An antibody Fv against the chaperone NapD

The starting design is an antibody Fv that sits across the strands of NapD, the periplasmic nitrate reductase chaperone from Zhouia amylolytica. VH covers the strands and adjoining loops, while VL reaches a neighbouring helix. All structures and effects on binding here are computed rather than measured, and may be mistaken.

Target: MPIISYLAHPYKGKKDNLVQEILRVKGCEVIPAQNEELLIVVTETSSKQEEEILKAKLDAIPSMKLLTMVSGFETPID

Starting design: VH: EVQLLESGPGLVKPSQTLSLTCTVSGGSVSSNTVLWSWIRQHPGKGLEWIGYIFNNILTDYNPSLKSRVAMSVDTSKNQFSLTLSSVTAADTAVYYCARIVISERFSAIWGQGTLVTVSS VL: DIQMTQSPSSLSASVGDRVTIACRASQSVYNYLNWYQQKPGKAPKLLIYAASNLGSGVPSRFSGSGSGTDFTLTISSVRPEDFATYFCQQIGSYGNTFGQGTKVDIK

Numbering is sequential along each chain. Antibody residues carry VH or VL, and all others belong to NapD. CDR-H2 lies over hydrophobic Leu7, Ile40 and Val70 and hydrogen-bonds to the loop at Gln34 and Asn35. CDR-H3 meets Ile31 and Val42, with VH Glu104 close to the like-charged Glu44.

The first mutant combines VH Asn32 to Gly with VH Phe54 to Gln. The asparagine contacts Gly72 and makes a backbone hydrogen bond to Ser5, while the ring rests on Leu7, Ile40 and Val70. Predicted affinity falls sharply, and no reliable pose emerges. Glutamine probably covers that hydrophobic patch poorly, though the glycine may also loosen CDR-H1.

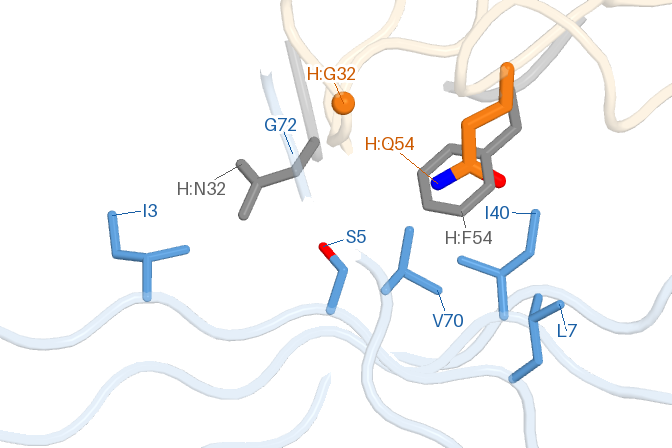
VH Asn32 to Gly and VH Phe54 to Gln, overlaid on the earlier pose near Ser5, Leu7, Ile40 and Val70, with old side chains gray, new ones orange and target residues blue. These views use one predicted model apiece and draw its polar contacts as dashes; a bond that most other predictions lack is treated as absent in the text.

VH Leu35 to Arg replaces a CDR-H1 residue that only grazes Ile31 and Ile40. The mutant ranks lower than the start. Its placement is uncertain, perhaps because a long, charged side chain fits badly beside two isoleucines.

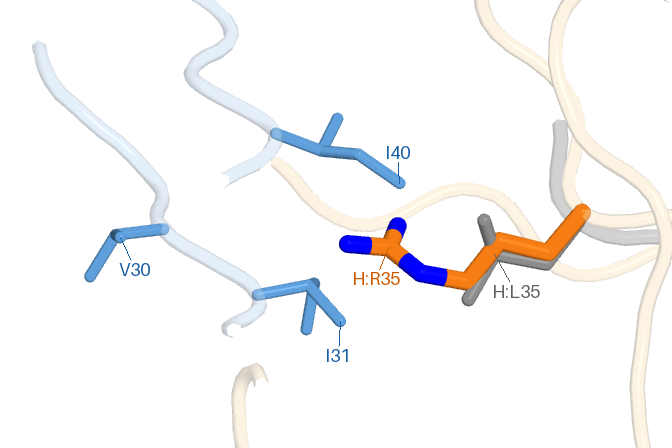
VH Leu35 to Arg, overlaid on the earlier pose near Ile31 and Ile40.

VH Leu58 to Ser shortens a CDR-H2 side chain lying against Leu38 and Ile40. Computed binding goes down steeply, with no dependable pose. This substitution stands alone, so the leucine's nonpolar bulk seems important.

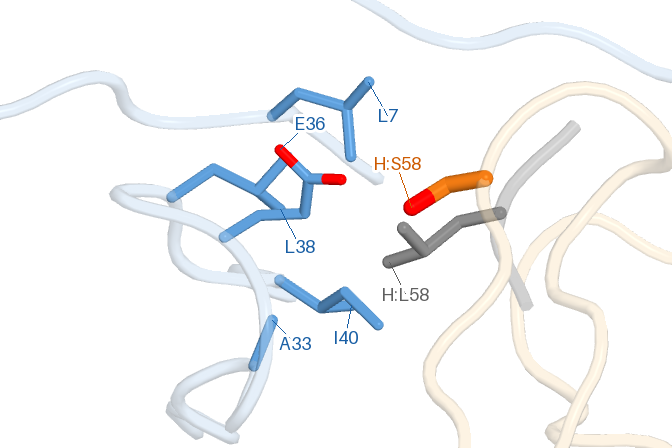
VH Leu58 to Ser, beside Leu38 and Ile40.

VH Phe54 to Glu comes with VL Ser93 to Ala. The ring covers the hydrophobic patch, and the CDR-L3 serine brushes Lys15, Asp16 and Pro32. The pair underperforms badly in silico and cannot be placed with confidence. Burying a carboxylate is the likelier cost.

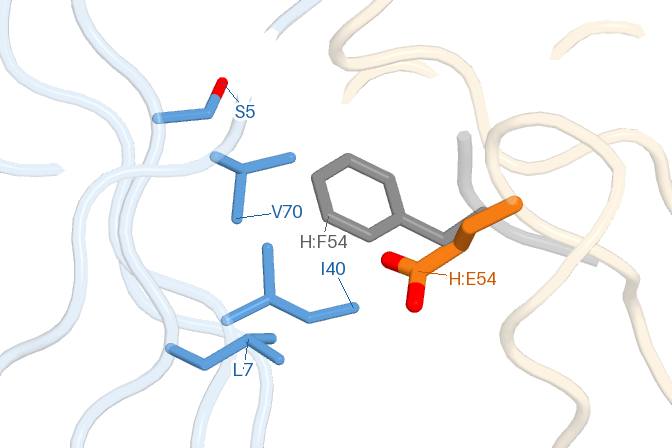
VH Phe54 to Glu, overlaid on the earlier pose near Leu7, Ile40 and Val70.

Next are VH Asn55 to Asp and VL Tyr32 to Gly. The asparagine touches Val70 and hydrogen-bonds to the Ser71 backbone; the tyrosine lies on Leu23 and Val30 and bonds to the latter's backbone. The mutant ranks far lower, without a settled pose. Losing the ring plausibly removes a VL anchor, although the new charge may contribute.

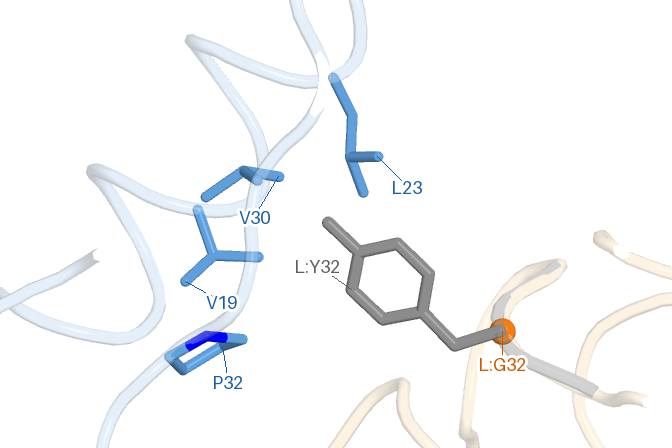
VL Tyr32 to Gly, overlaid on the earlier pose near Leu23 and Val30.

VH Asn55 to Ser changes that same Val70 and Ser71 contact, alongside VH Ser103 to Arg, where the CDR-H3 serine scarcely reaches Glu29. Predicted affinity rises, making this the running best. VH Ser55 only skims Val70, but VH Arg103 lies against Ile3, VH Leu35 and VH Phe106 engage Ile31, and VH Glu104 no longer crowds Glu44. A positive charge probably suits this acidic neighbourhood, though neither substitution is tested alone.

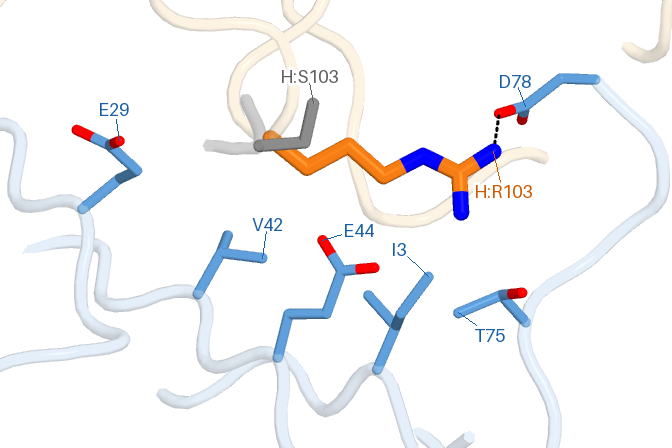
VH Ser103 to Arg, near Ile3, Glu29 and Glu44.

VH Ser55 to Asp and VL Gly95 to Ala alter residues in faint contact with Val70 and Gln34, respectively. Computed binding goes down against the running best. Both new side chains sit more closely on those partners, so contacts alone do not explain it. Desolvating the aspartate could be costly.

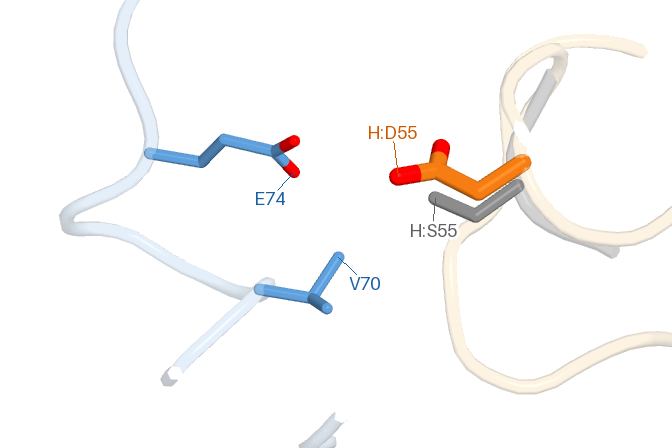
VH Ser55 to Asp, near Val70 and Glu74.

VH Phe54 to Glu is now paired with VH Asp60 to Tyr. The ring lies on its hydrophobic patch, while the aspartate touches Ala33 and hydrogen-bonds to the backbone of Gln34 and Asn35. Together they are predicted to diminish binding greatly. No convincing pose remains, and either lost interaction could be responsible.

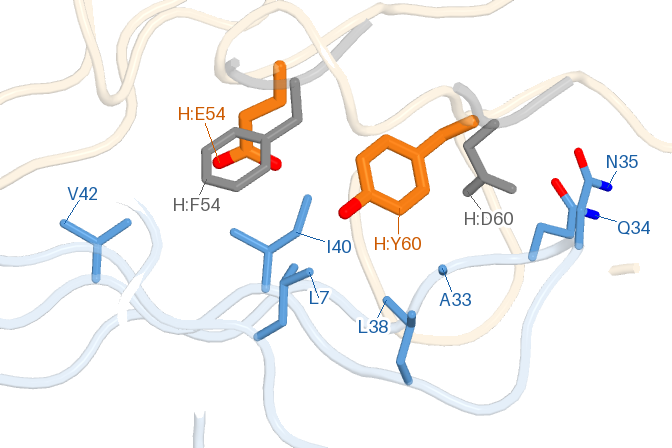
VH Phe54 to Glu and VH Asp60 to Tyr, overlaid on the earlier pose near Leu7, Ile40, Gln34 and Asn35.

VL Ser93 to Leu enlarges a residue that now just brushes Pro32. It outperforms the running best in silico and is carried forward. The leucine reaches Leu23 on the helix, and that hydrophobic contact apparently outweighs VL Tyr30 losing its packing against Gln20.

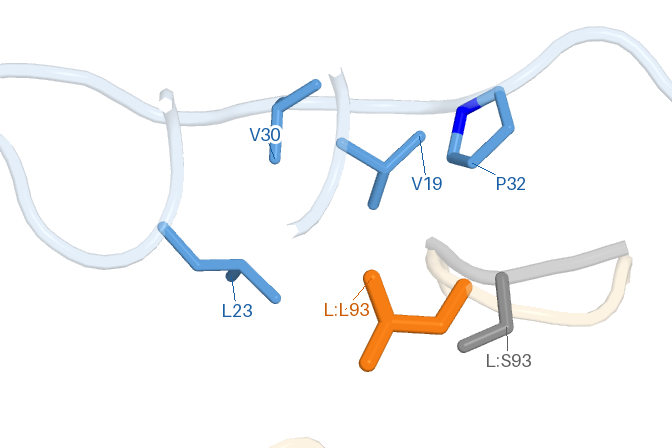
VL Ser93 to Leu, near Leu23 and Pro32.

VH Asp60 to Thr and VH Tyr61 to Leu change two residues hydrogen-bonded to the Gln34–Asn35 loop, the tyrosine through its own backbone. Predicted affinity falls a long way. The threonine still touches Gln34, but the bonds from both positions vanish and VH Lys66 leaves Asn35. The loop seems to need precise polar partners.

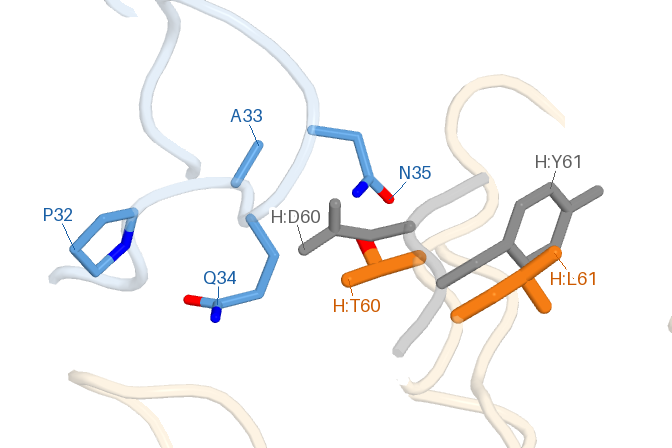
VH Asp60 to Thr and VH Tyr61 to Leu, beside Gln34 and Asn35.

VH Asn56 to Asp alters a residue with no consistent target contact, while VH Arg103 to Ser removes the side chain on Ile3. This mutant ranks much lower. The pose shifts, the serine only grazes Glu29, Val42 and Glu44, and the aspartate brushes Ile77. That fits a useful role for the arginine, although the added acid confounds the comparison.

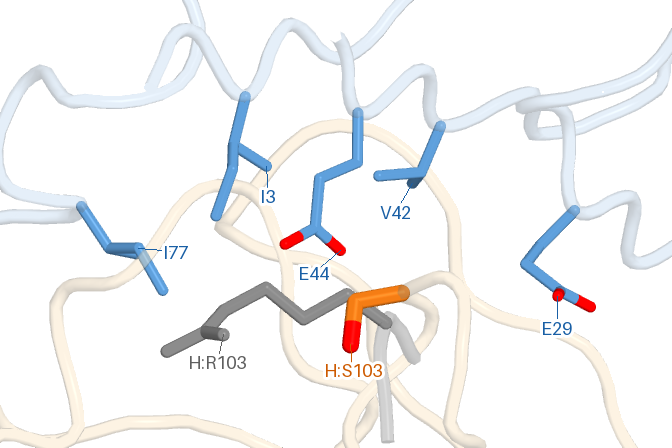
VH Arg103 to Ser, near Ile3, Glu29 and Glu44.

VH Leu58 to Arg and VL Leu93 to Tyr replace the leucines on Leu38 and Ile40 and on Leu23, respectively. Computed binding drops heavily, and the pose is unresolved. Arginine likely suits the nonpolar surface poorly, and tyrosine may crowd the helix.

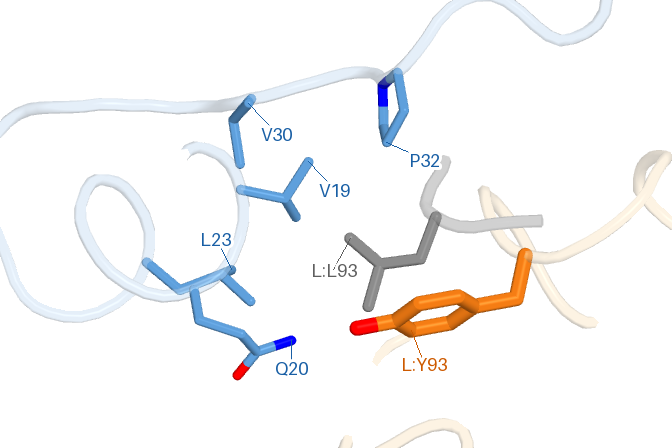
VL Leu93 to Tyr, overlaid on the earlier pose near Leu23 and Pro32.

VH Leu58 to Asp and VH Tyr61 to Asp change the residue on Leu38 and Ile40 and the one bonded to Asn35. The result strongly underperforms in silico. Both aspartates hydrogen-bond to Asn35, but VH Tyr52 leaves Ile40 and VH Ile57 leaves Leu7 and Val70. Extra polar bonds apparently cannot repay the lost hydrophobic packing.

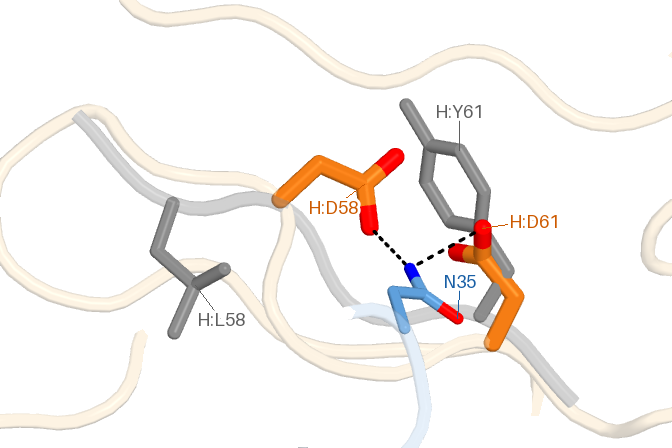
VH Leu58 to Asp and VH Tyr61 to Asp beside Asn35, with the earlier binder overlaid on the new pose.

VH Phe54 to Ile and VL Leu93 to Asn take away the ring on Ser5, Leu7, Ile40 and Val70 and the leucine on Leu23. Predicted affinity falls markedly, with no trustworthy pose. Isoleucine may lack the ring's breadth, but putting a polar amide by the helix could also be to blame.

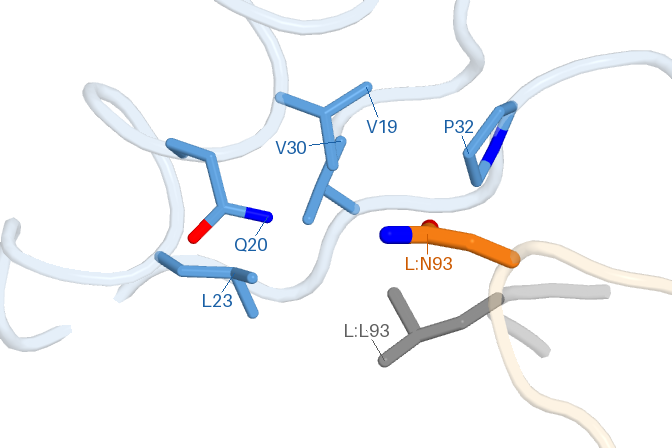
VL Leu93 to Asn, overlaid on the earlier pose near Leu23 and Pro32.

VH Asn32 to Ala accompanies VH Ile102 to Tyr. Here the asparagine bonds to Ser5 and the Val70 backbone, and the isoleucine contacts Glu29, Ile31 and Val42. The mutant ranks lower. Alanine keeps only the backbone bond to Ser5 and touches Ser71, tyrosine packs only against Ile31, and the salt bridge from VH Arg105 to Glu29 is lost. The larger ring may displace CDR-H3.

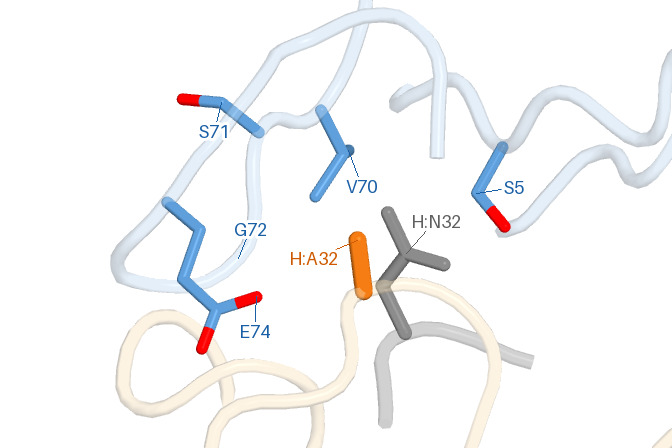
VH Asn32 to Ala, near Ser5, Val70 and Ser71.

VH Ile57 to Val and VH Phe106 to Ser trim side chains resting on Leu7 and Val70 and on Ile31, respectively. The pair is predicted to boost binding and becomes the running best. Valine keeps both partners, while serine makes no lasting contact. VH Ile102 gains Ile40 and VH Arg103 reaches Glu44, though VH Leu35 leaves Ile31 and VH Leu58 trades Leu38 for Ala33. Less bulk may let the loops settle better.

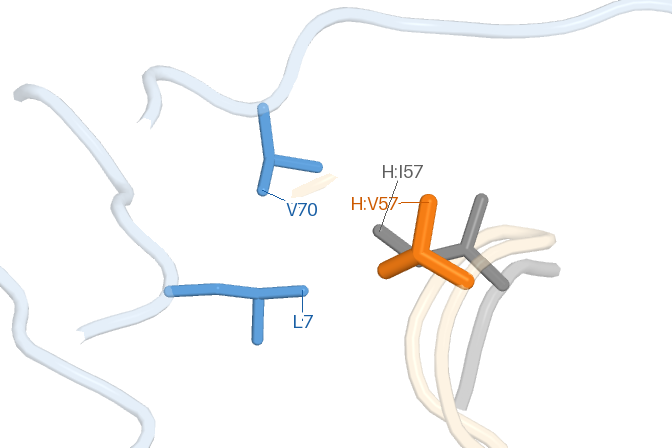
VH Ile57 to Val, beside Leu7 and Val70.

VH Thr33 to His changes a residue skimming Ser5, and VH Asp60 to Asn changes the one bonded to the Gln34 and Asn35 backbone. Computed binding goes far down. Histidine reaches Ile3, but asparagine keeps only the Gln34 bond, and VH Val57 leaves Leu7. A carboxylate probably accepts bonds from this loop better than an amide, though the histidine may share the cost.

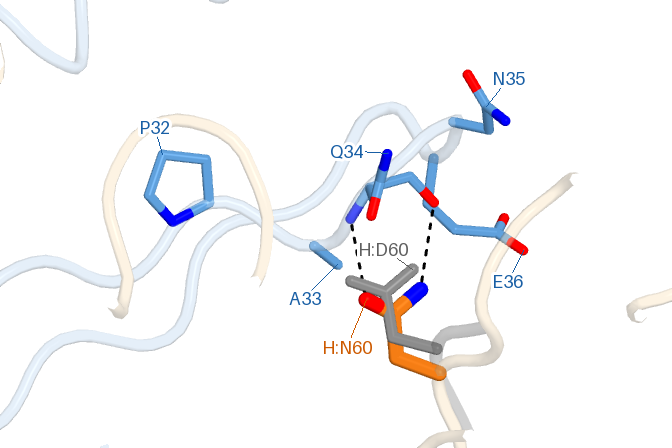
VH Asp60 to Asn, beside Ala33, Gln34 and Asn35.

The overall best carries VH Asn55 to Ser, VH Ile57 to Val, VH Ser103 to Arg, VH Phe106 to Ser and VL Ser93 to Leu. It ranks far higher than the start, with a confidently predicted interface in which VH Arg103 forms a salt bridge with Glu44 and VL Leu93 now rests on Pro32.

Final design: VH: EVQLLESGPGLVKPSQTLSLTCTVSGGSVSSNTVLWSWIRQHPGKGLEWIGYIFSNVLTDYNPSLKSRVAMSVDTSKNQFSLTLSSVTAADTAVYYCARIVIRERSSAIWGQGTLVTVSS VL: DIQMTQSPSSLSASVGDRVTIACRASQSVYNYLNWYQQKPGKAPKLLIYAASNLGSGVPSRFSGSGSGTDFTLTISSVRPEDFATYFCQQIGLYGNTFGQGTKVDIK

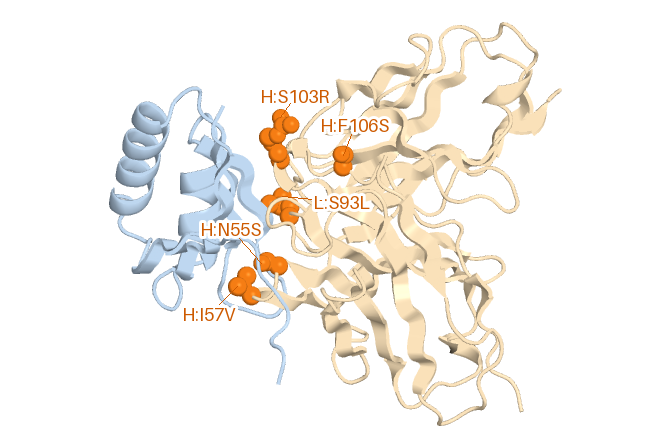
The whole final complex, with NapD pale blue, the antibody pale orange and side chains that differ from the start as orange spheres.

The predictions favor hydrophobic cover for Leu7, Ile40, Val42 and Val70: an aromatic ring at VH Phe54 and aliphatic side chains at VH Val57, VH Leu58 and VH Ile102. Around this they favor VH Asp60 and the VH Tyr61 backbone for the Gln34–Asn35 loop, VH Asn32 for Ser5 and Val70, and VH Arg103 and VH Arg105 facing Glu44 and Glu29. Near Leu23 and Pro32 they favor VL Tyr32 and VL Leu93. Much of this rests on paired substitutions, with the clearest evidence for leucine at VH 58 and VL 93. They disfavor charged or small polar side chains on the hydrophobic patch, arginine at VH 35, and trading central packing for extra hydrogen bonds.